Engineer: This site on a DUF952 domain-containing protein from Umbelopsis mixes greasy helical side chains with polar and acidic loops. How does an 88-residue minibinder cover the first without stranding the second away from water?

The target sequence is: MVDQAYLYKIILPDSAFIEQSPASQFEPTPFDVASGFVHLSTAQQTPNTANRFFSSNEAIWVLKIKSAHIASNIKWEMVTHSDDGSNDSFPHLFGTFSVADVADVAKLNKAEDGTWVFPQGWLQ

The starting binder is: MIREEDFSPAQKELLREYTEKMKEVNEDALREARGKGEADKRRIYRAATKKNVDLVREFAKEINGELMELLAFFTKSFSEFRRRFRKQ

Modelled complex:
Amino acid sequence: MVDQAYLYKIILPDSAFIEQSPASQFEPTPFDVASGFVHLSTAQQTPNTANRFFSSNEAIWVLKIKSAHIASNIKWEMVTHSDDGSNDSFPHLFGTFSVADVADVAKLNKAEDGTWVFPQGWLQ
Amino acid sequence: MIREEDFSPAQKELLREYTEKMKEVNEDALREARGKGEADKRRIYRAATKKNVDLVREFAKEINGELMELLAFFTKSFSEFRRRFRKQ
Repeated sequence: MVDQAYLYKIILPDSAFIEQSPASQFEPTPFDVASGFVHLSTAQQTPNTANRFFSSNEAIWVLKIKSAHIASNIKWEMVTHSDDGSNDSFPHLFGTFSVADVADVAKLNKAEDGTWVFPQGWLQ
Repeated sequence: MIREEDFSPAQKELLREYTEKMKEVNEDALREARGKGEADKRRIYRAATKKNVDLVREFAKEINGELMELLAFFTKSFSEFRRRFRKQ
């Protein structure tokens, strides 16, 4: 397991969650519910995840989550992507996280060239 | 974002069929959840949501589309179901 200070959740723009009280819990997406865990990404995985799974969206928000707050519920599981056979170990959260666990939010609009561009140094 | 107008006539017919199947899943779940305790309600909600994601996956296969794009298309439907389910 790689020592990651932060893990990342990509969501569609939704101000309701992040503006709630610190104890308020993130509502797993339908895909997370169907999977049985909340899908997260490392800093290194996040751009590819955004480009692979959110290519048709015009805007996304990325939640930067303090990994230490959720570490006890993370399982690092190998995922093989069916479209190209690539594989990597992804952090799967068996549980959820709260507003208090979120250190920062990046609100991204897709660039004119169709890619997602993160603020320099924001993915840590 | 995929919009309804982006579908061909044949794809719109499939969309209508899958939308009706999802409505049936939702109504069955709402009926099953009446009078249940919180643990049972969570189980029922999770099962219904999985069935609906599976329906969207099958729809995606039939139109040679991408699952995550179609899940985004159905975001309002999933949100409305969650809202109705929690009001019980």

Analyst: Every structure and outcome here comes from computation, with nothing measured. Initially, the binder's second and third helices lie against target Pro30, Phe31, Val33, Ala34 and Phe53. Each variant is compared with the working design, the best so far.

Engineer: Take M1F, R46Y and R82T. Binder Met1 makes a backbone hydrogen bond with target Ser56, while Arg46 in helix 2 and Arg82 in helix 3 rest on target Val33 and Glu27, respectively.

Analyst: The variant ranks far lower, with no reliable placement on the target. Losing the arginines may matter beside an acidic loop, but the substitutions cannot be judged separately.

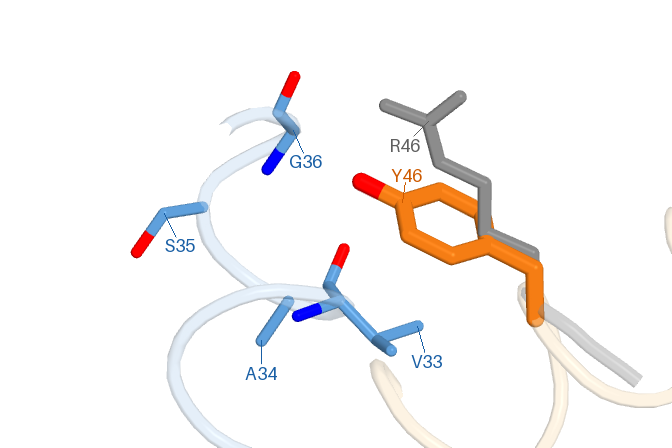
R46Y overlaid near target Val33 and Ala34, with the old side chain gray, the new one orange and target residues blue. Only one of the repeated predictions is pictured each time, with dashes for its possible hydrogen bonds; the description keeps to bonds found in a majority of the models.

Engineer: What about E69T, A72K and R86T in helix 3? Glu69 lies against target Ser56, Ala72 grazes target Asn57, and Arg86 has no lasting partner.

Analyst: The ranking is essentially unchanged, so the starting design stays. Thr69 loses its contact, Lys72 brushes target Phe31 and Phe53, Thr86 meets target Ala16, and binder Arg82 pairs with target Asp14. Gains and losses may cancel.

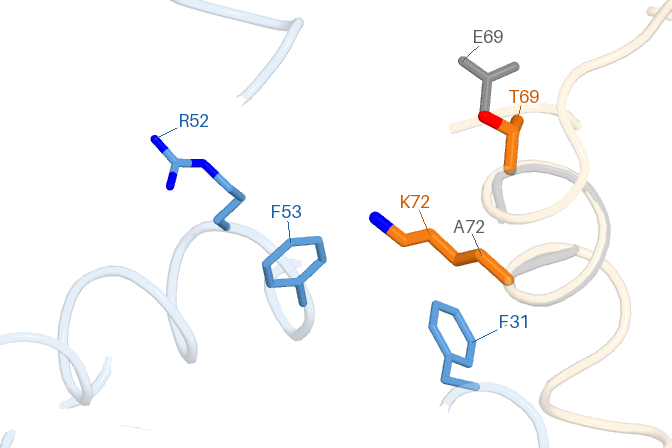
A72K and E69T near target Phe31, Arg52 and Phe53.

Engineer: Leu71, in helix 3, sits against target Phe31. What does L71I do?

Analyst: Predicted binding is about level, and Leu71 is kept. The binder shifts, but isoleucine still meets the ring, suggesting that either hydrocarbon shape can cover it.

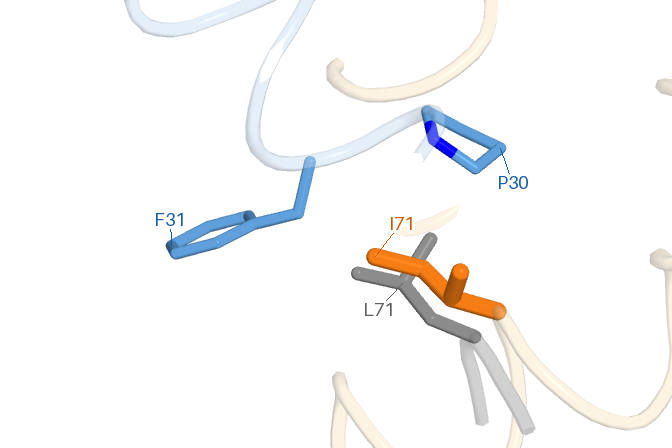
L71I beside target Pro30 and Phe31.

Engineer: And L67N, E69D and L71Y in that helix? Leu67 skims target Phe31, Leu71 leans on it, and Glu69 meets target Ser56.

Analyst: The modelled interface deteriorates sharply. In a shifted pose, Asn67 has no stable contact, Asp69 lies against target Phe53, and Tyr71 reaches target Pro30 and Phe31. A charge against an aromatic ring or the tyrosine's bulk could be responsible.

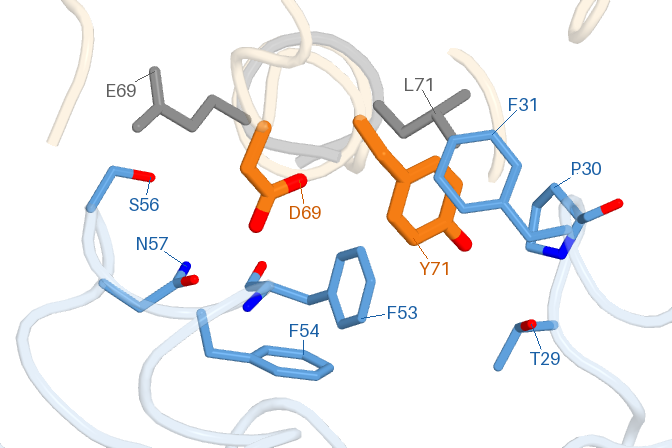
E69D and L71Y near target Pro30, Phe31 and Phe53.

Engineer: How about L71A alone, at that contact with target Phe31?

Analyst: It is predicted to impair binding severely, and no dependable pose emerges. A methyl group is probably too short to cover the ring.

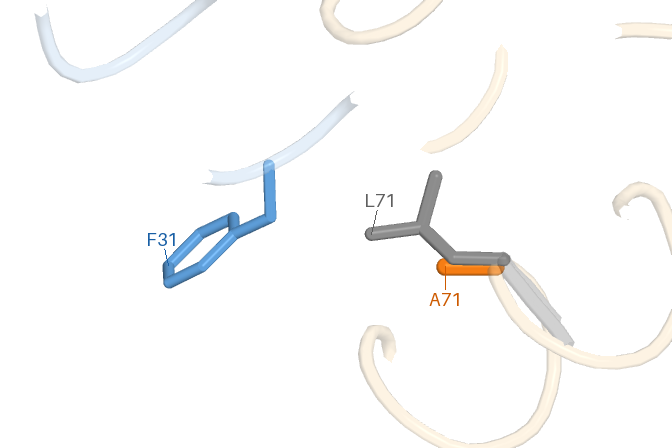
L71A overlaid beside target Phe31.

Engineer: Consider M1S, E24K and N64K. Met1 has its backbone bond to target Ser56; Glu24 in helix 1 and Asn64 in a loop have no regular target contact.

Analyst: This ranks higher and becomes the working design. None of the new residues holds the target. Elsewhere, binder Arg46 hydrogen-bonds to target Gln25, Arg82 pairs with target Asp14, and Leu71 gains target Pro30 as Thr49 loses it. Added positive charge may suit the acidic site, but the effect looks indirect.

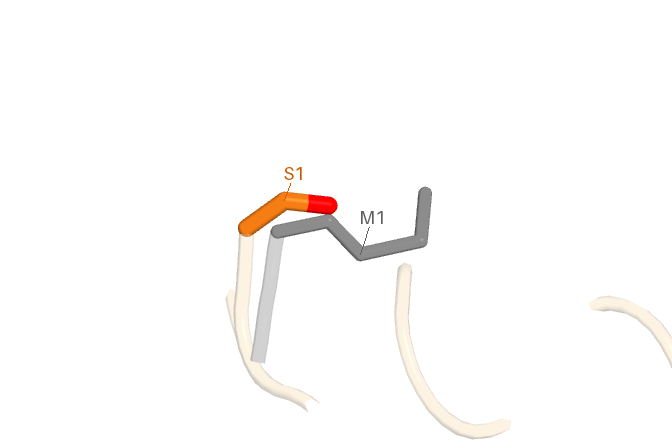
M1S, with no target residue near enough to be drawn.

Engineer: Arg46 now has that bond to target Gln25 and a salt bridge with target Glu27. What happens with R46L?

Analyst: The modelled interface improves, and the substitution is carried forward. Leu46 rests against target Glu27, which also gains contact with binder Arg42 and a salt bridge with Arg82. Binder Thr49 recovers target Pro30 as Leu71 lets go. Leucine may let the helix settle while another arginine takes over the charge pairing.

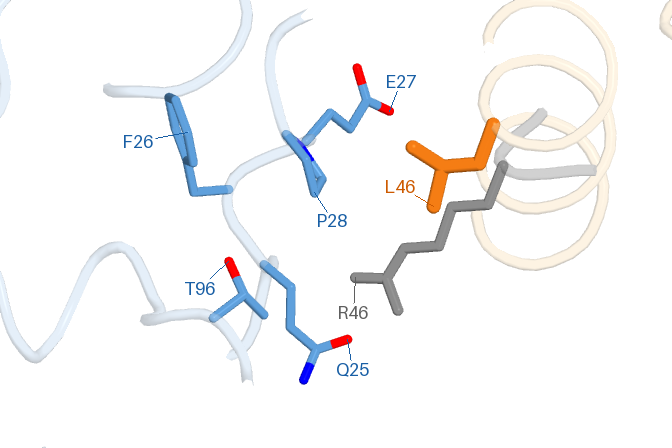
R46L near target Gln25, Phe26 and Glu27.

Engineer: Val53, in helix 2, nestles among target Pro30, Val33 and Ala34. What of V53E?

Analyst: It ranks much lower, and the binder cannot be placed with confidence. Burying a carboxylate among these nonpolar side chains probably costs hydration without offering a partner in return.

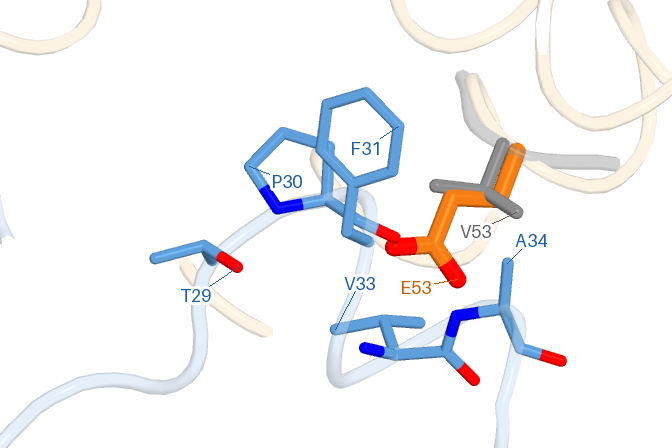
V53E overlaid among target Pro30, Val33 and Ala34.

Engineer: Take L30I, Y45R and T75N. Leu30 in helix 1 has no settled target contact, Tyr45 in helix 2 rests on target Glu27, and Thr75 in helix 3 brushes target Leu12 and Phe31.

Analyst: Together they are predicted to impair binding. Ile30 stays out of the interface and Asn75 only grazes target Leu12. Arg45 forms a salt bridge with target Glu27, but binder Arg82 loses its bridges to target Asp14 and Glu27, possibly outweighing that gain.

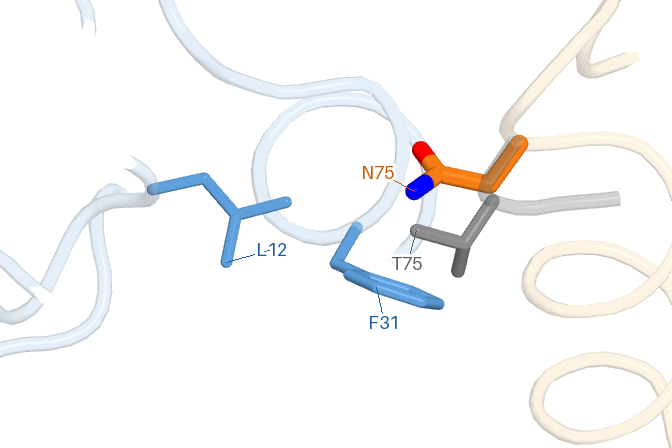
T75N near target Leu12 and Phe31.

Engineer: What about E66D, T75N and K76N? Thr75 has those light contacts, while Glu66 in a loop and Lys76 in helix 3 have no consistent target partner.

Analyst: The variant ranks far lower. Asp66 and Asn76 find no partner, and Asn75 just skims target Leu12 and Asn57. Binder Arg42 and Leu46 come off target Glu27, though the contacts hardly explain so large a drop.

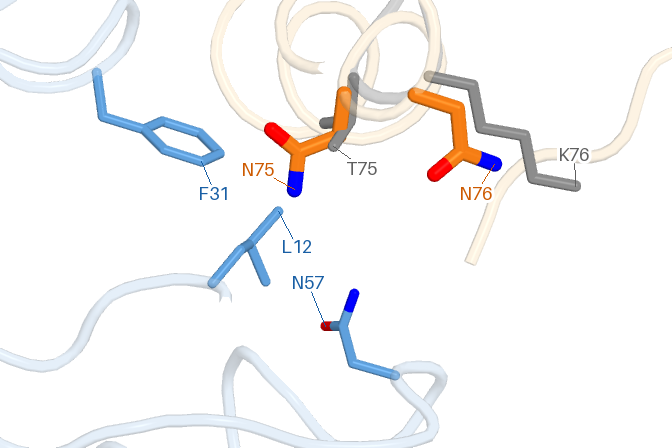
T75N and K76N near target Leu12, Phe31 and Asn57.

Engineer: Leu71 still meets target Phe31. How does L71A fare in the current working design?

Analyst: Again it ranks far lower, with no trustworthy pose. The need for a sizeable side chain there seems to hold in both backgrounds.

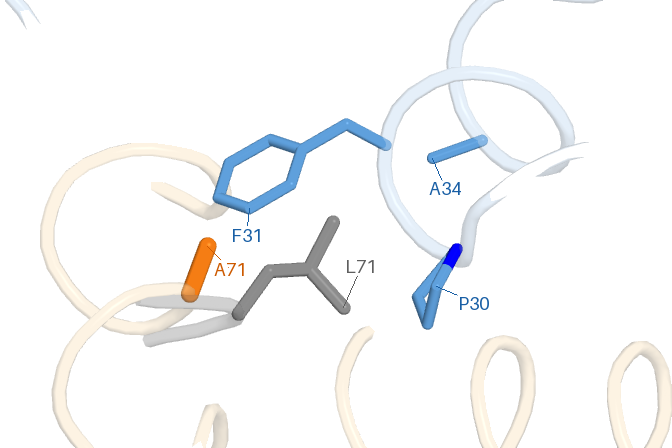
L71A overlaid near target Pro30, Phe31 and Ala34.

Engineer: And V53T, A72L and T75I? Val53 contacts target Pro30, Val33 and Ala34. Ala72 and Thr75 lightly touch target Phe31, with Thr75 also near target Leu12.

Analyst: This combination is predicted to impair binding greatly, leaving the placement uncertain. Threonine brings a hydroxyl into the nonpolar patch, which would fit the V53E result, but crowding by the larger helix 3 residues is also possible.

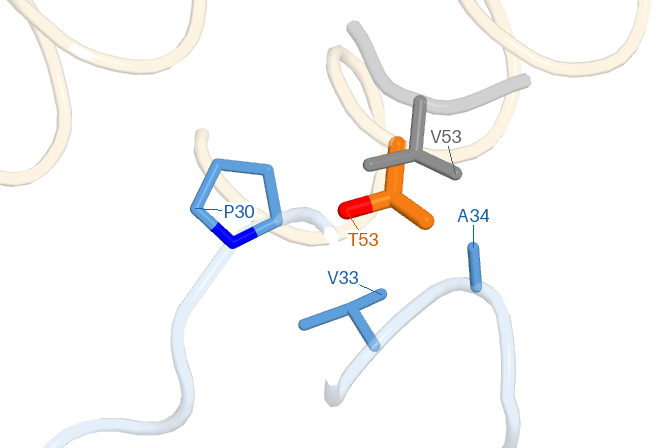
V53T overlaid among target Pro30, Val33 and Ala34.

Engineer: Consider Y45M, L67V and R86Y. Tyr45 lies on target Glu27, and Leu67 grazes target Ala34. Arg86 touches target Ala16 and pairs with target Glu27.

Analyst: The ranking hardly moves, so the working design stands. The binder adopts a different pose, with Val67 on target Phe53 and neither Met45 nor Tyr86 engaged. That rearrangement makes the individual positions hard to interpret.

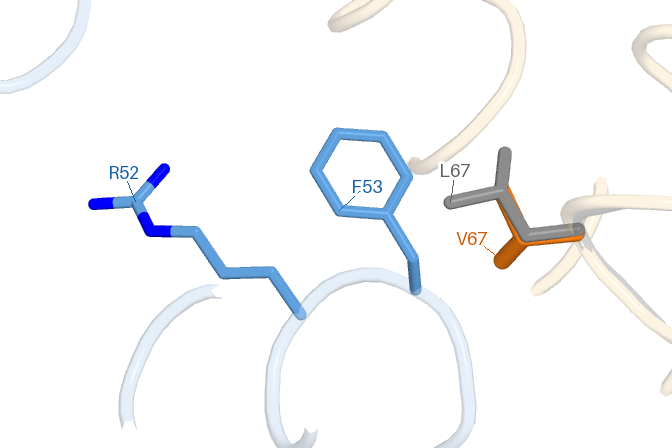
L67V near target Arg52 and Phe53.

Engineer: Arg82 lies against target Asp14 and forms salt bridges with it and target Glu27. What does R82I do?

Analyst: The modelled interface deteriorates badly, with no convincing pose left. Isoleucine has neither the reach nor the charge to pair with those acids. This lone substitution suggests that R82T also contributed to the first variant's drop.

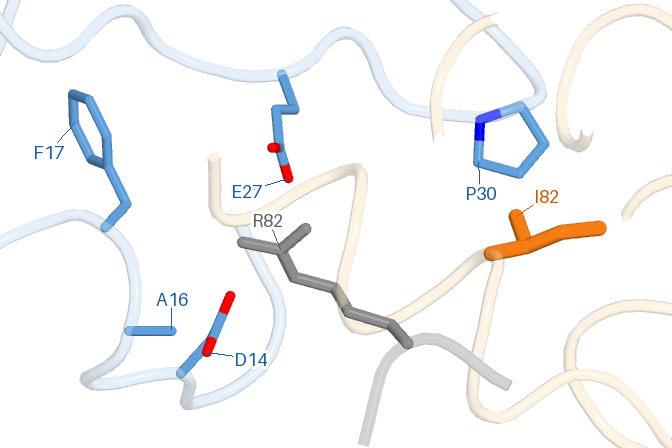
R82I overlaid near target Asp14, Ala16 and Glu27.

Engineer: What about Y45R, T75N and K76N? Tyr45 rests on target Glu27, Thr75 brushes target Leu12 and Phe31, and Lys76 is unpartnered.

Analyst: They are predicted to improve binding, and all enter the working design. Arg45 pairs with target Glu27 as Arg82 releases it. Asn75 fits against target Leu12 and Phe31 and hydrogen-bonds to the target's Phe53 backbone and Asn57, which Asn76 also bonds to. Binder Ala72 settles on target Phe31 and Phe53, and Ser79 bonds to target Asp14.

Amides can both donate and accept hydrogen bonds, which probably suits this polar edge. Yet each substitution appeared earlier in a lower-ranking variant, so the benefit seems to depend on the combination, or on leaving out L30I and E66D.

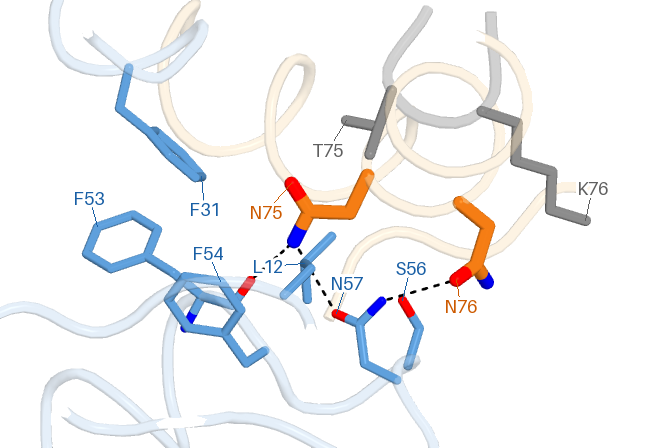
T75N and K76N near target Leu12, Phe31, Phe53 and Asn57.

Engineer: Ser79, in helix 3, now has that hydrogen bond to target Asp14. How about S79Q?

Analyst: It ranks lower. Gln79 reaches target Leu12 and the backbone of target Pro13, and binder Arg86 pairs with target Asp14. However, Asn75 loses its hydrogen bonds and Arg82 no longer nestles against target Asp14. The longer side chain may nudge the helix out of position.

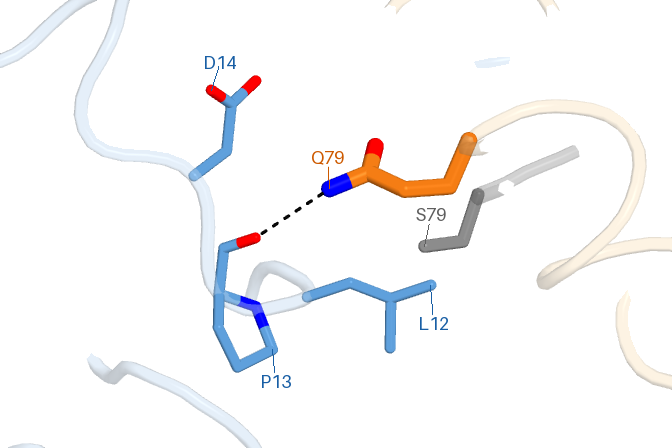
S79Q beside target Leu12, Pro13 and Asp14.

Engineer: Take S1L, A72S and N75D. Ser1 skims target Arg52 and Ser55, and Ala72 sits on target Phe31 and Phe53. Asn75 touches target Leu12 and Phe31 and bonds to the target's Phe53 backbone and Asn57.

Analyst: This variant ranks much lower. The binder shifts: Leu1 meets target Ser56, Ser72 disengages, and Asp75 merely grazes target Leu12. Binder Arg42 gains bonds to the target's backbone at Gln25 and Phe26, but Asn76 and Ser79 lose their hydrogen bonds. Aspartate cannot donate as asparagine does, and serine is more polar than alanine, so either could unsettle helix 3.

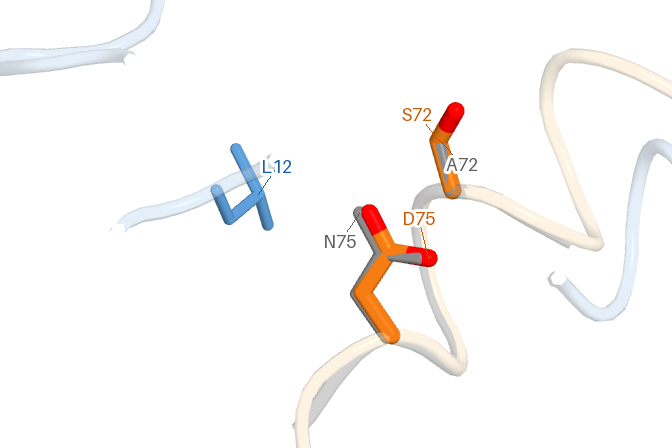
N75D and A72S, with target Leu12.

Engineer: Which design is best overall?

Analyst: The one carrying M1S, E24K, Y45R, R46L, N64K, T75N and K76N. It ranks far higher than the start, and its predicted interface is confident.

Its sequence is: SIREEDFSPAQKELLREYTEKMKKVNEDALREARGKGEADKRRIRLAATKKNVDLVREFAKEIKGELMELLAFFNNSFSEFRRRFRKQ

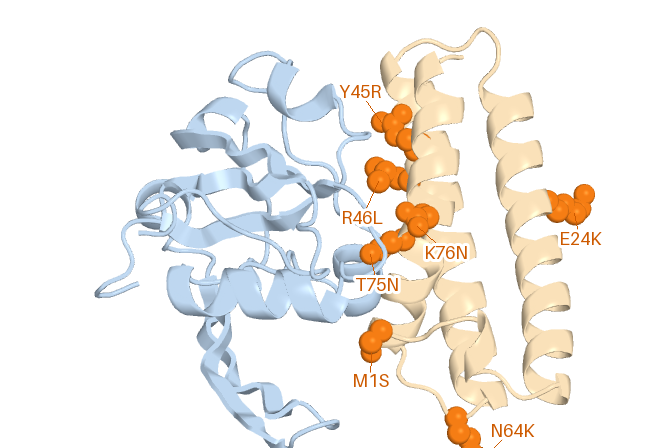
The whole final complex, with the target pale blue, the binder pale orange and side chains that differ from the start as orange spheres.

Engineer: What does this target want from a binder?

Analyst: The predictions favor a nonpolar center: binder Val53 among target Pro30, Val33 and Ala34, and leucine or isoleucine at 71 against target Phe31. Binder Thr49, Met68, Ala72 and Phe78 complete that surface, and leucine is preferred over arginine at 46.

Around it, they favor positive charges facing the target's acids: binder Arg82 at Asp14, supported by Arg45 at Glu27 and Arg86 at Glu19. Compact hydrogen-bonding residues suit the loops, with binder Ser79 at target Asp14 and, in the right combination, Asn75 and Asn76 at target Asn57.

They argue against an acid at binder position 53, alanine at 71, isoleucine in place of Arg82 and lengthening Ser79 to glutamine. Aspartate at 75 is also suspect, though it appears only alongside other substitutions.